# Minibinder variants against a Pseudovibrio capsid cement protein

Target, a capsid cement protein from Pseudovibrio: MQQFGLIKNFTSQGVTAKYRLIAPGTKGGHTKCAALDEKILGTSGVRGAKDGERLDVYLDGIRPVTFGGDVAFGDPLTSDAQGRAIKAEPASGVTIAIGGHAMCTATAGAVGDMHVLPGYITG

Starting binder: GSEKLLDKLLEKGSARKIMRALSRILDFQIEKQGMSEEEVDAKYGKASNKVVAALYKKALKDKKAIRKAWNAFVKAFPKDAEKEIEKILKKEAQ

Predicted complex (target, then binder):
């Protein structure tokens, strides 16, 4: 059976909605917002968390994520200011973090699959 | 308003602080103004995403484009929100 993904429980720093991109926080926890040059660790699951609550973060696998813009299958995905996945489109020579790649074609607001594969791309 | 603080952050190359300020401004609408996430996305998401895109695509090299996107984002809010936006940006700039 199998699929056991890598899942780690973290304390949420700030409000974290379900199905969002997760970055390291400043106190060993996590946050929903990813900055340009921060790592993206994975995704939140089916539940949200209030500030200070514990929440599982999914560190690999194919996981649902909320899209913040239109995406096509295979698009590399970075974060908007709400932790939603958007197509990563760095300018020439700019390196940004990604959470992985879209495993579906979808419009903004939809929930769909991302292959969780944290990394960086350069335009 | 917030334009001078933004200029300071752009000169420091502090895209992270600008992104954190965006996140905090949107969270304020949910936490203190009683908006749902759907309402925030419908009203402010597109303008917020243009700031994000400008930061990613311009790598802080085209400060005019980033400033333009920021000003449009601020304009999407009611005029009485501008003071709170400035406070949030100031806090994140520290």
């Amino acid at each position: 059976m199998q699929q056991f993904g890598l899942i780690k429980n973290f304390t949420s720093q700030g409000v974290t909605a379900k199905y969002r991109l997760i970055a390291p926080g400043t106190k060993g926890g996590h946050t929903k917002c990813a900055a340009l040059d921060e790592k993206i660790l994975g995704t939140s699951g089916v539940r949200g968390a209030k500030d200070g609550e514990r929440l599982d973060v999914y560190l690999d696998g194919i996981r649902p994520v909320t899209f913040g813009g239109d995406v096509a299958f295979g698009d590399p995905l970075t974060s908007d200011a709400q932790g939603r996945a958007i197509k990563a489109e760095p300018a020439s020579g700019v390196t940004i973090a990604i959470g992985g790649h879209a495993m579906c074609t979808a419009t903004a607001g939809a929930v769909g699959d991302m292959h969780v594969l944290p990394g960086y791309i350069t335009g | 308003g917030s334009e001078k603080l933004l200029d300071k952050l752009l000169e420091k190359g502090s895209a992270r602080k600008i992104m954190r300020a965006l996140s905090r401004i949107l969270d304020f609408q949910i936490e203190k103004q009683g908006m749902s996430e759907e309402e925030v996305d419908a009203k402010y998401g597109k303008a917020s995403n243009k700031v994000v895109a400008a930061l990613y695509k311009k790598a802080l090299k085209d400060k005019k484009a980033i400033r333009k996107a920021w000003n449009a984002f601020v304009k999407a809010f009611p005029k009485d929100a501008e003071k709170e936006i400035e406070k949030i940006l100031k806090k994140e700039a520290q």

All structures were predicted, and every binding outcome was computed from those structures rather than measured.

## 1. p.Tyr56Ser

The mutation p.Tyr56Ser left predicted affinity level with the starting binder, the first baseline. In binder helix 3, tyrosine had packed against target Leu36 and Thr78 and hydrogen-bonded to Thr78 and the Ser79 backbone. Serine only grazed target Pro90, Ala91, Val94 and Ile96, suggesting that the tyrosine's contacts brought little net benefit.

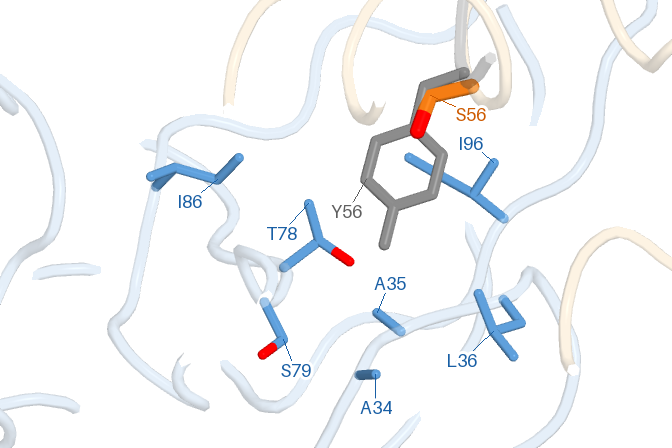
Binder p.Tyr56Ser near target Leu36, Thr78 and Ser79, with the old side chain gray, the new one orange and target residues blue. In every panel, a dashed line is a polar contact in that particular model; the text goes by what most predictions agree on, which may be fewer bonds.

## 2. p.Glu31Val

With p.Glu31Val, in helix 2, predicted affinity was essentially unchanged. Glutamate had rested against target Val15, which the shorter valine scarcely reached, and binder Lys57 stopped packing on target Glu89. Neither loss appeared important, and the baseline stayed.

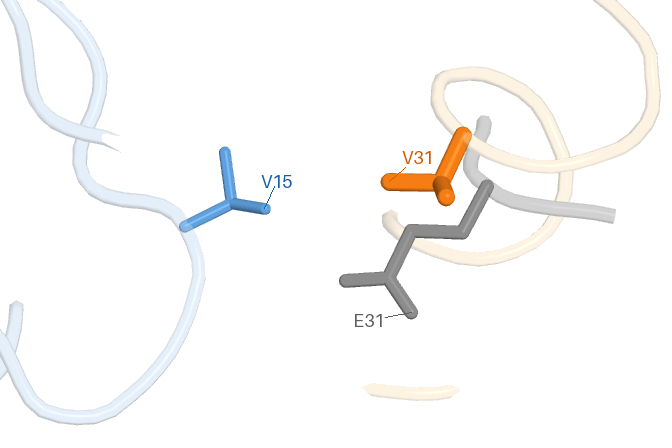
Binder p.Glu31Val beside target Val15.

## 3. p.Leu55Ala

Predicted affinity fell sharply with p.Leu55Ala, and no reliable complex was modelled. This helix 3 leucine had only brushed target Leu36, so its bulk may have mattered more for supporting the binder's fold.

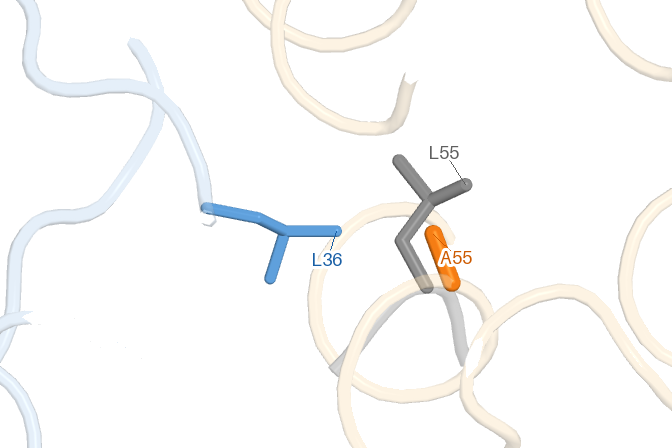
Binder p.Leu55Ala, overlaid on the baseline pose, near target Leu36.

## 4. p.Tyr56Lys

The p.Tyr56Lys variant was far less likely to bind, by the model, and could not be placed with confidence. Since serine had been tolerated, losing the tyrosine ring was an unlikely cause. A positive charge beside the largely nonpolar patch around target Leu36 was more plausible.

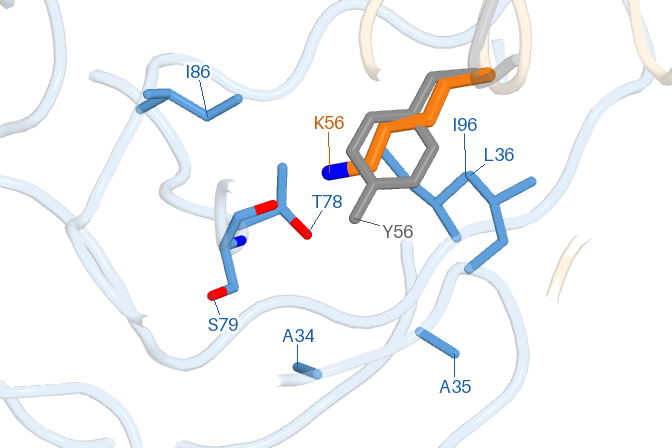
Binder p.Tyr56Lys, overlaid on the baseline pose, near target Leu36, Thr78 and Ile96.

## 5. p.Arg16Leu + p.Asn49Tyr + p.Lys57Tyr

Together, p.Arg16Leu + p.Asn49Tyr + p.Lys57Tyr caused a large fall in predicted affinity and left the pose uncertain. Binder Arg16 (helix 2) and Lys57 (helix 3) had formed salt bridges with target Asp37 and Glu89, respectively, while binder Asn49 had hydrogen-bonded to the target Gly68 backbone. Uncharged replacements could not keep those bridges, although no single mutation could be blamed.

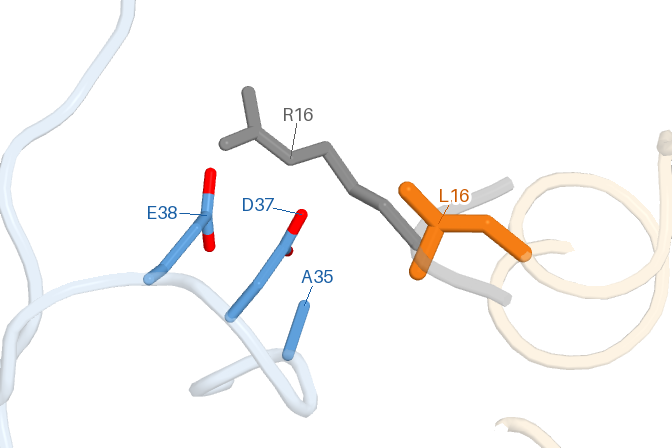
Binder p.Arg16Leu, overlaid on the baseline pose, near target Ala35, Asp37 and Glu38.

## 6. p.Asp27Leu + p.Lys57Arg

The model rated p.Asp27Leu + p.Lys57Arg much less likely to bind and found no dependable pose. Leucine could not replace the salt bridge from Asp27, in binder helix 2, to target Lys32, whereas arginine retained the charge facing target Glu89. That made the lost acid the likelier cause, but it was not tested alone.

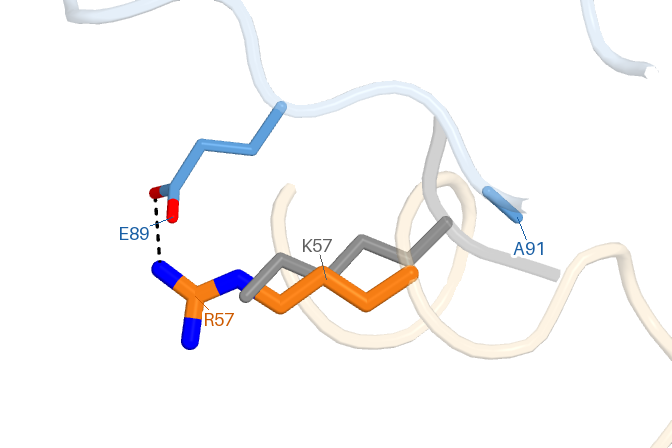
Binder p.Lys57Arg near target Glu89 and Ala91.

## 7. p.Tyr56Ile

Predicted affinity rose with p.Tyr56Ile, which became the baseline. Isoleucine gave up the tyrosine's hydrogen bonds but packed against target Leu36 and Glu89, and its backbone hydrogen-bonded to that of target Ala91. Binder Asn49 also gained packing and a hydrogen bond with target Asp80. A compact hydrophobic residue may have seated helix 3 better than tyrosine, serine or lysine.

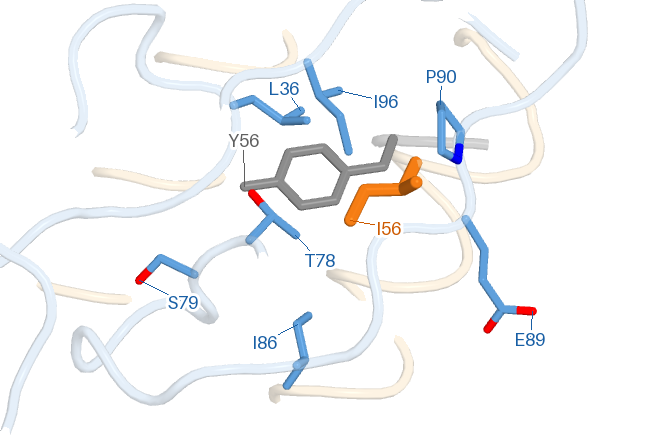
Binder p.Tyr56Ile among target residues including Leu36, Thr78 and Glu89.

## 8. p.Lys90Leu

The helix 5 mutation p.Lys90Leu made no appreciable difference to predicted affinity and was not kept. Neither residue engaged the target steadily, and added packing between binder Ala59 and target Val94 brought no evident benefit.

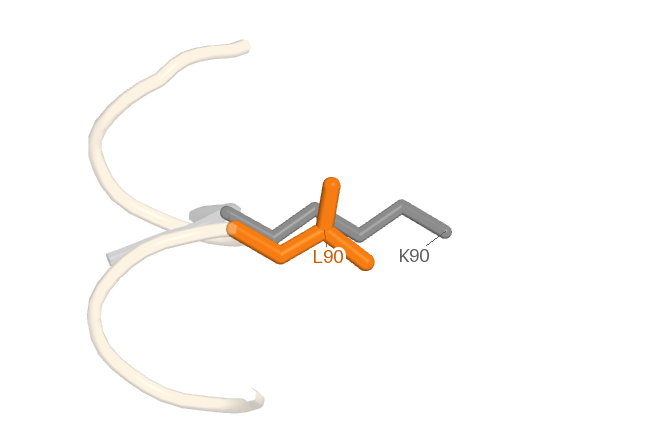
Binder p.Lys90Leu, with no target residue close enough to draw.

## 9. p.Leu26Arg + p.Lys58Glu + p.Ala59Tyr

Combining p.Leu26Arg + p.Lys58Glu + p.Ala59Tyr lowered predicted affinity steeply, with no trustworthy pose. Binder Leu26 had packed on target Gln82, while binder Lys58 and Ala59 had lightly touched target Ala91. Arginine may have been repelled by nearby target Arg20, Lys32 and Arg84, but the charge reversal or the bulky tyrosine could also have contributed.

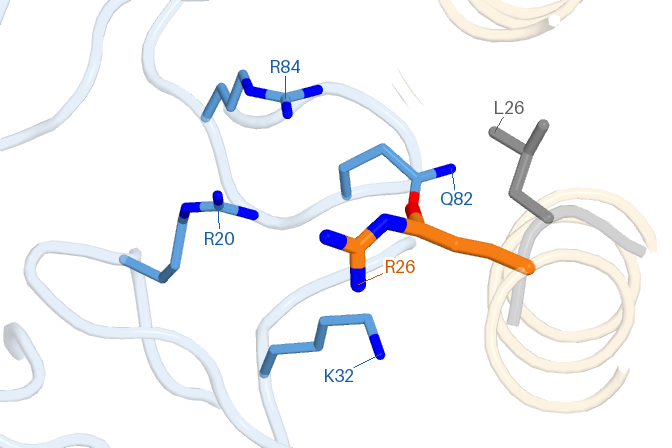
Binder p.Leu26Arg near target Arg20, Lys32, Gln82 and Arg84.

## 10. p.Asp27Lys + p.Glu37Asp + p.Lys58Arg

The variant p.Asp27Lys + p.Glu37Asp + p.Lys58Arg was less likely to bind, by the model, and its placement was uncertain. Lysine put a like charge opposite target Lys32, a plausible but unisolated cause. The other mutations preserved charge, shortening the acid that had bridged to target Arg20 and exchanging a base near target Ala91.

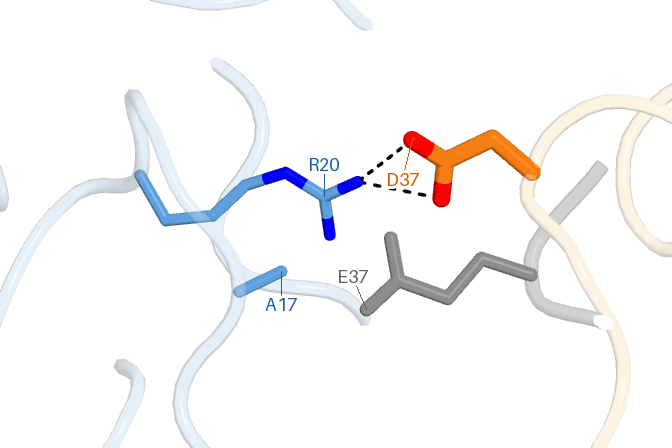
Binder p.Glu37Asp near target Ala17 and Arg20.

## 11. p.Gly13Glu

Predicted affinity fell with p.Gly13Glu. Neither residue at this binder loop position held contact with the target. Binder Asn49 lost its hydrogen bond to target Asp80, although binder Ala59 gained packing on target Val94. The loop may have needed glycine's backbone freedom to position the helices.

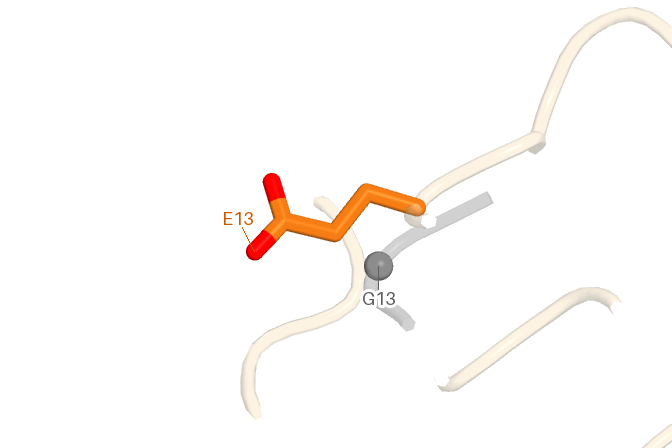
Binder p.Gly13Glu, with no target residue within drawing range.

## 12. p.Asp7Glu + p.Glu37Ala

The pair p.Asp7Glu + p.Glu37Ala raised predicted affinity greatly and became the baseline. Position 7, in helix 1, had no steady target contact before or after. In helix 3, alanine gave up the salt bridge to target Arg20 and only skimmed Ala17 and Arg20. That bridge was evidently dispensable, but the contacts did not explain the gain, and neither mutation was tested separately.

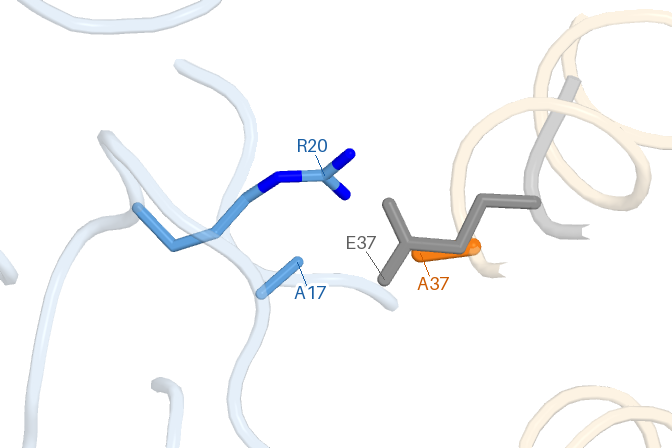
Binder p.Glu37Ala near target Ala17 and Arg20.

## 13. p.Ala42Lys

With p.Ala42Lys, the binder was about as likely to bind as the baseline, by the model, and the mutation was not retained. Neither side chain at this helix 3 position engaged the target, consistent with an exposed, tolerant site.

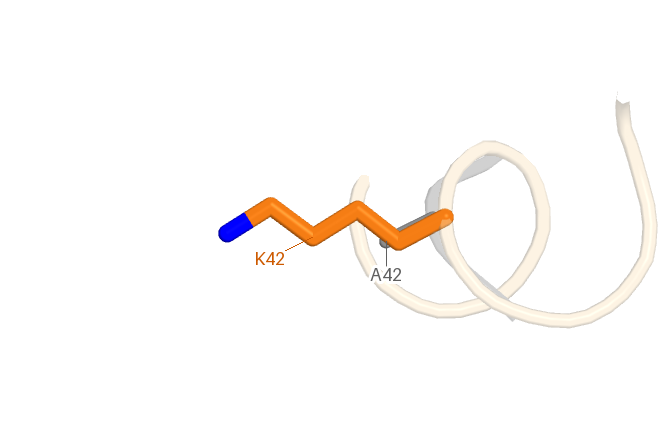
Binder p.Ala42Lys, with no target residue near enough to show.

## 14. p.Tyr44Ala

A large drop in predicted affinity followed p.Tyr44Ala. Neither residue made steady target contact, and the only change noted elsewhere was new packing of binder Arg16 on target Asp37. Contacts thus offered no explanation; the ring may have braced helix 3 within the binder.

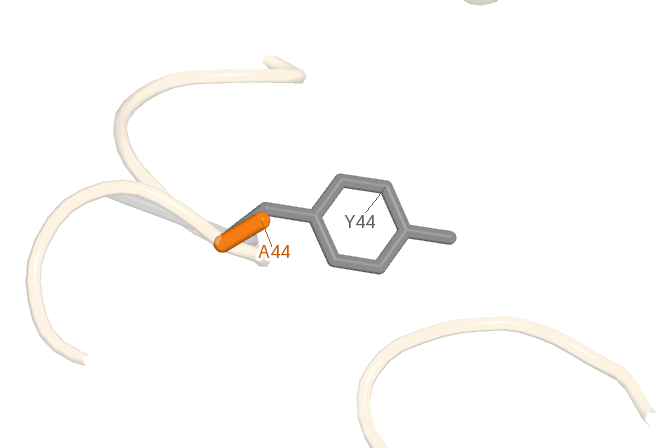
Binder p.Tyr44Ala, with no target residue close enough to draw.

## 15. p.Gln29Met + p.Tyr44Ala

For p.Gln29Met + p.Tyr44Ala, predicted affinity fell far below the baseline. Neither position contacted the target steadily, yet binder Ser23 and Asp27 lost hydrogen bonds with target Gln82, and binder Asp41 lost its salt bridge to target Arg84. Removing Tyr44 had already been costly alone, and methionine in helix 2 did not compensate.

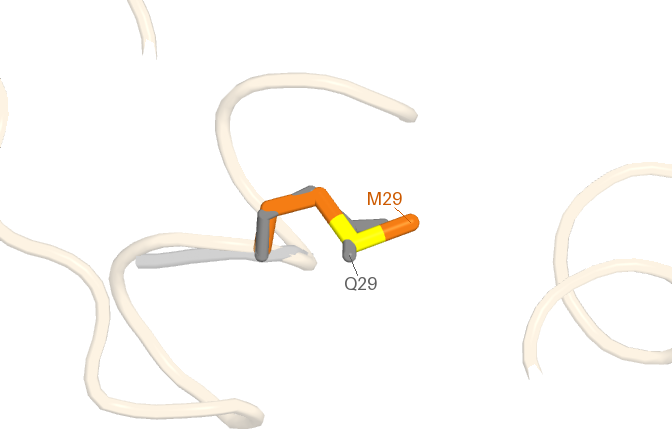
Binder p.Gln29Met, with no target residue within drawing range.

## 16. p.Ala15Val + p.Leu26Phe

The model judged p.Ala15Val + p.Leu26Phe less likely to bind. Valine packed on target Leu36, which alanine had only grazed, and phenylalanine kept leucine's contact with target Gln82. However, the same polar links to target Gln82 and Arg84 were lost as in variant 15, suggesting that one or both larger side chains displaced helix 2.

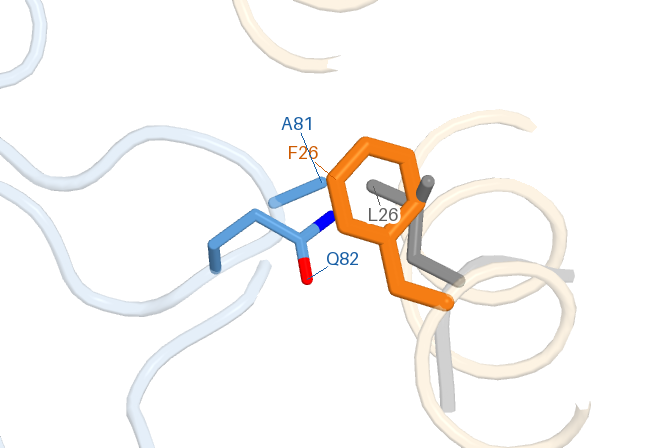
Binder p.Leu26Phe beside target Ala81 and Gln82.

## 17. p.Glu11Ser

Predicted affinity held steady with p.Glu11Ser, and the baseline was unchanged. Neither residue at this helix 1 position made lasting target contact, so the charge appeared unnecessary.

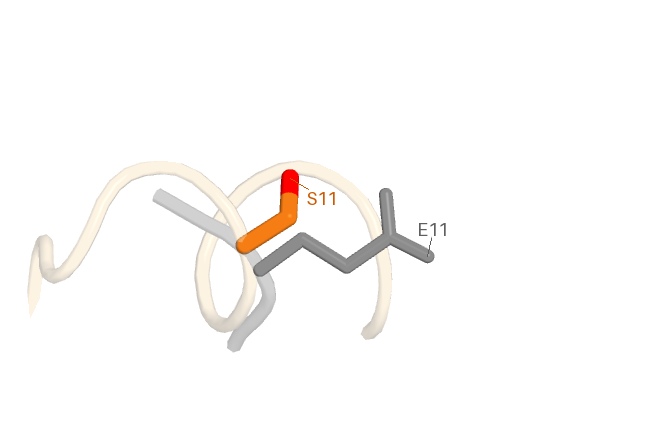
Binder p.Glu11Ser, with no target residue near enough to show.

## 18. p.Lys17Arg + p.Ala54Leu + p.Ala76Ile

With p.Lys17Arg + p.Ala54Leu + p.Ala76Ile, predicted affinity rose, and all were kept. These positions, in helices 2, 3 and 4, had no steady target contact before or after, and a backbone hydrogen bond between binder Ser23 and target Gln82 was lost. The larger hydrophobic residues may have firmed up the fold, but no individual contribution was established.

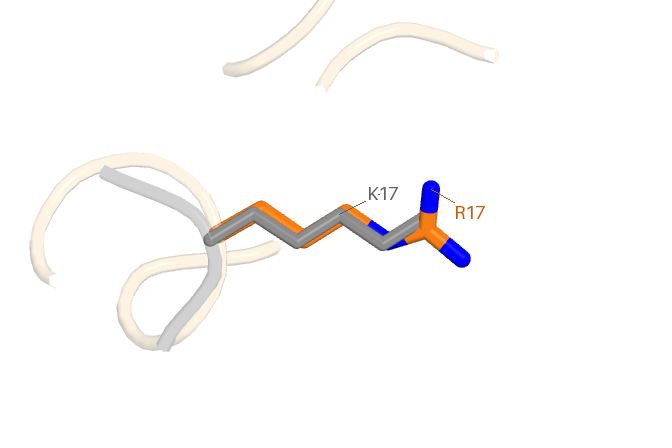
Binder p.Lys17Arg, with no target residue close enough to draw.

## Final design and target preferences

Variant 18 was the best overall, with a confidently modelled interface and far higher predicted affinity than the start. It carried p.Asp7Glu + p.Lys17Arg + p.Glu37Ala + p.Ala54Leu + p.Tyr56Ile + p.Ala76Ile.

Final binder: GSEKLLEKLLEKGSARRIMRALSRILDFQIEKQGMSAEEVDAKYGKASNKVVALLIKKALKDKKAIRKAWNAFVKIFPKDAEKEIEKILKKEAQ

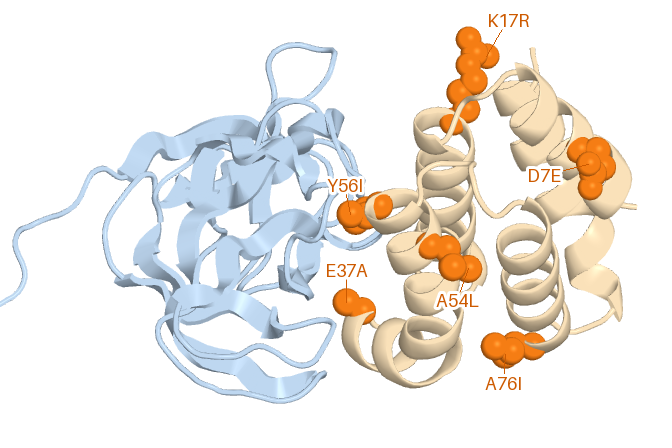
The final complex, with the target pale blue, the binder pale orange and side chains differing from the start as orange spheres.

The predictions favored hydrophobic packing by binder helices 2 and 3 on the target loop bearing Ala35 and Leu36, through Met19, Val52 and Ile56. Position 56 did best with a compact, branched side chain. Binder Leu26 and Ile30 added packing on target Gln82 and Val15.

The favored design also matched the surrounding charges, though mostly without single-mutation tests. Binder acids Asp27 and Asp41 faced target Lys32 and Arg20/Arg84, respectively, while binder bases Arg16 and Lys57 faced target Glu38 and Glu89. Small polar residues supplied hydrogen bonds: binder Ser23 to the target Ala81 backbone, and binder Asn49 to target Asp80 and the Gly68 backbone. Alanine sufficed at binder position 37.

The predictions disfavored lysine at binder position 56, combinations removing Asp27, and enlarging positions 15 and 26 together. They also favored preserving binder Gly13, Tyr44 and Leu55, which had little or no target contact but probably maintained the binder's shape.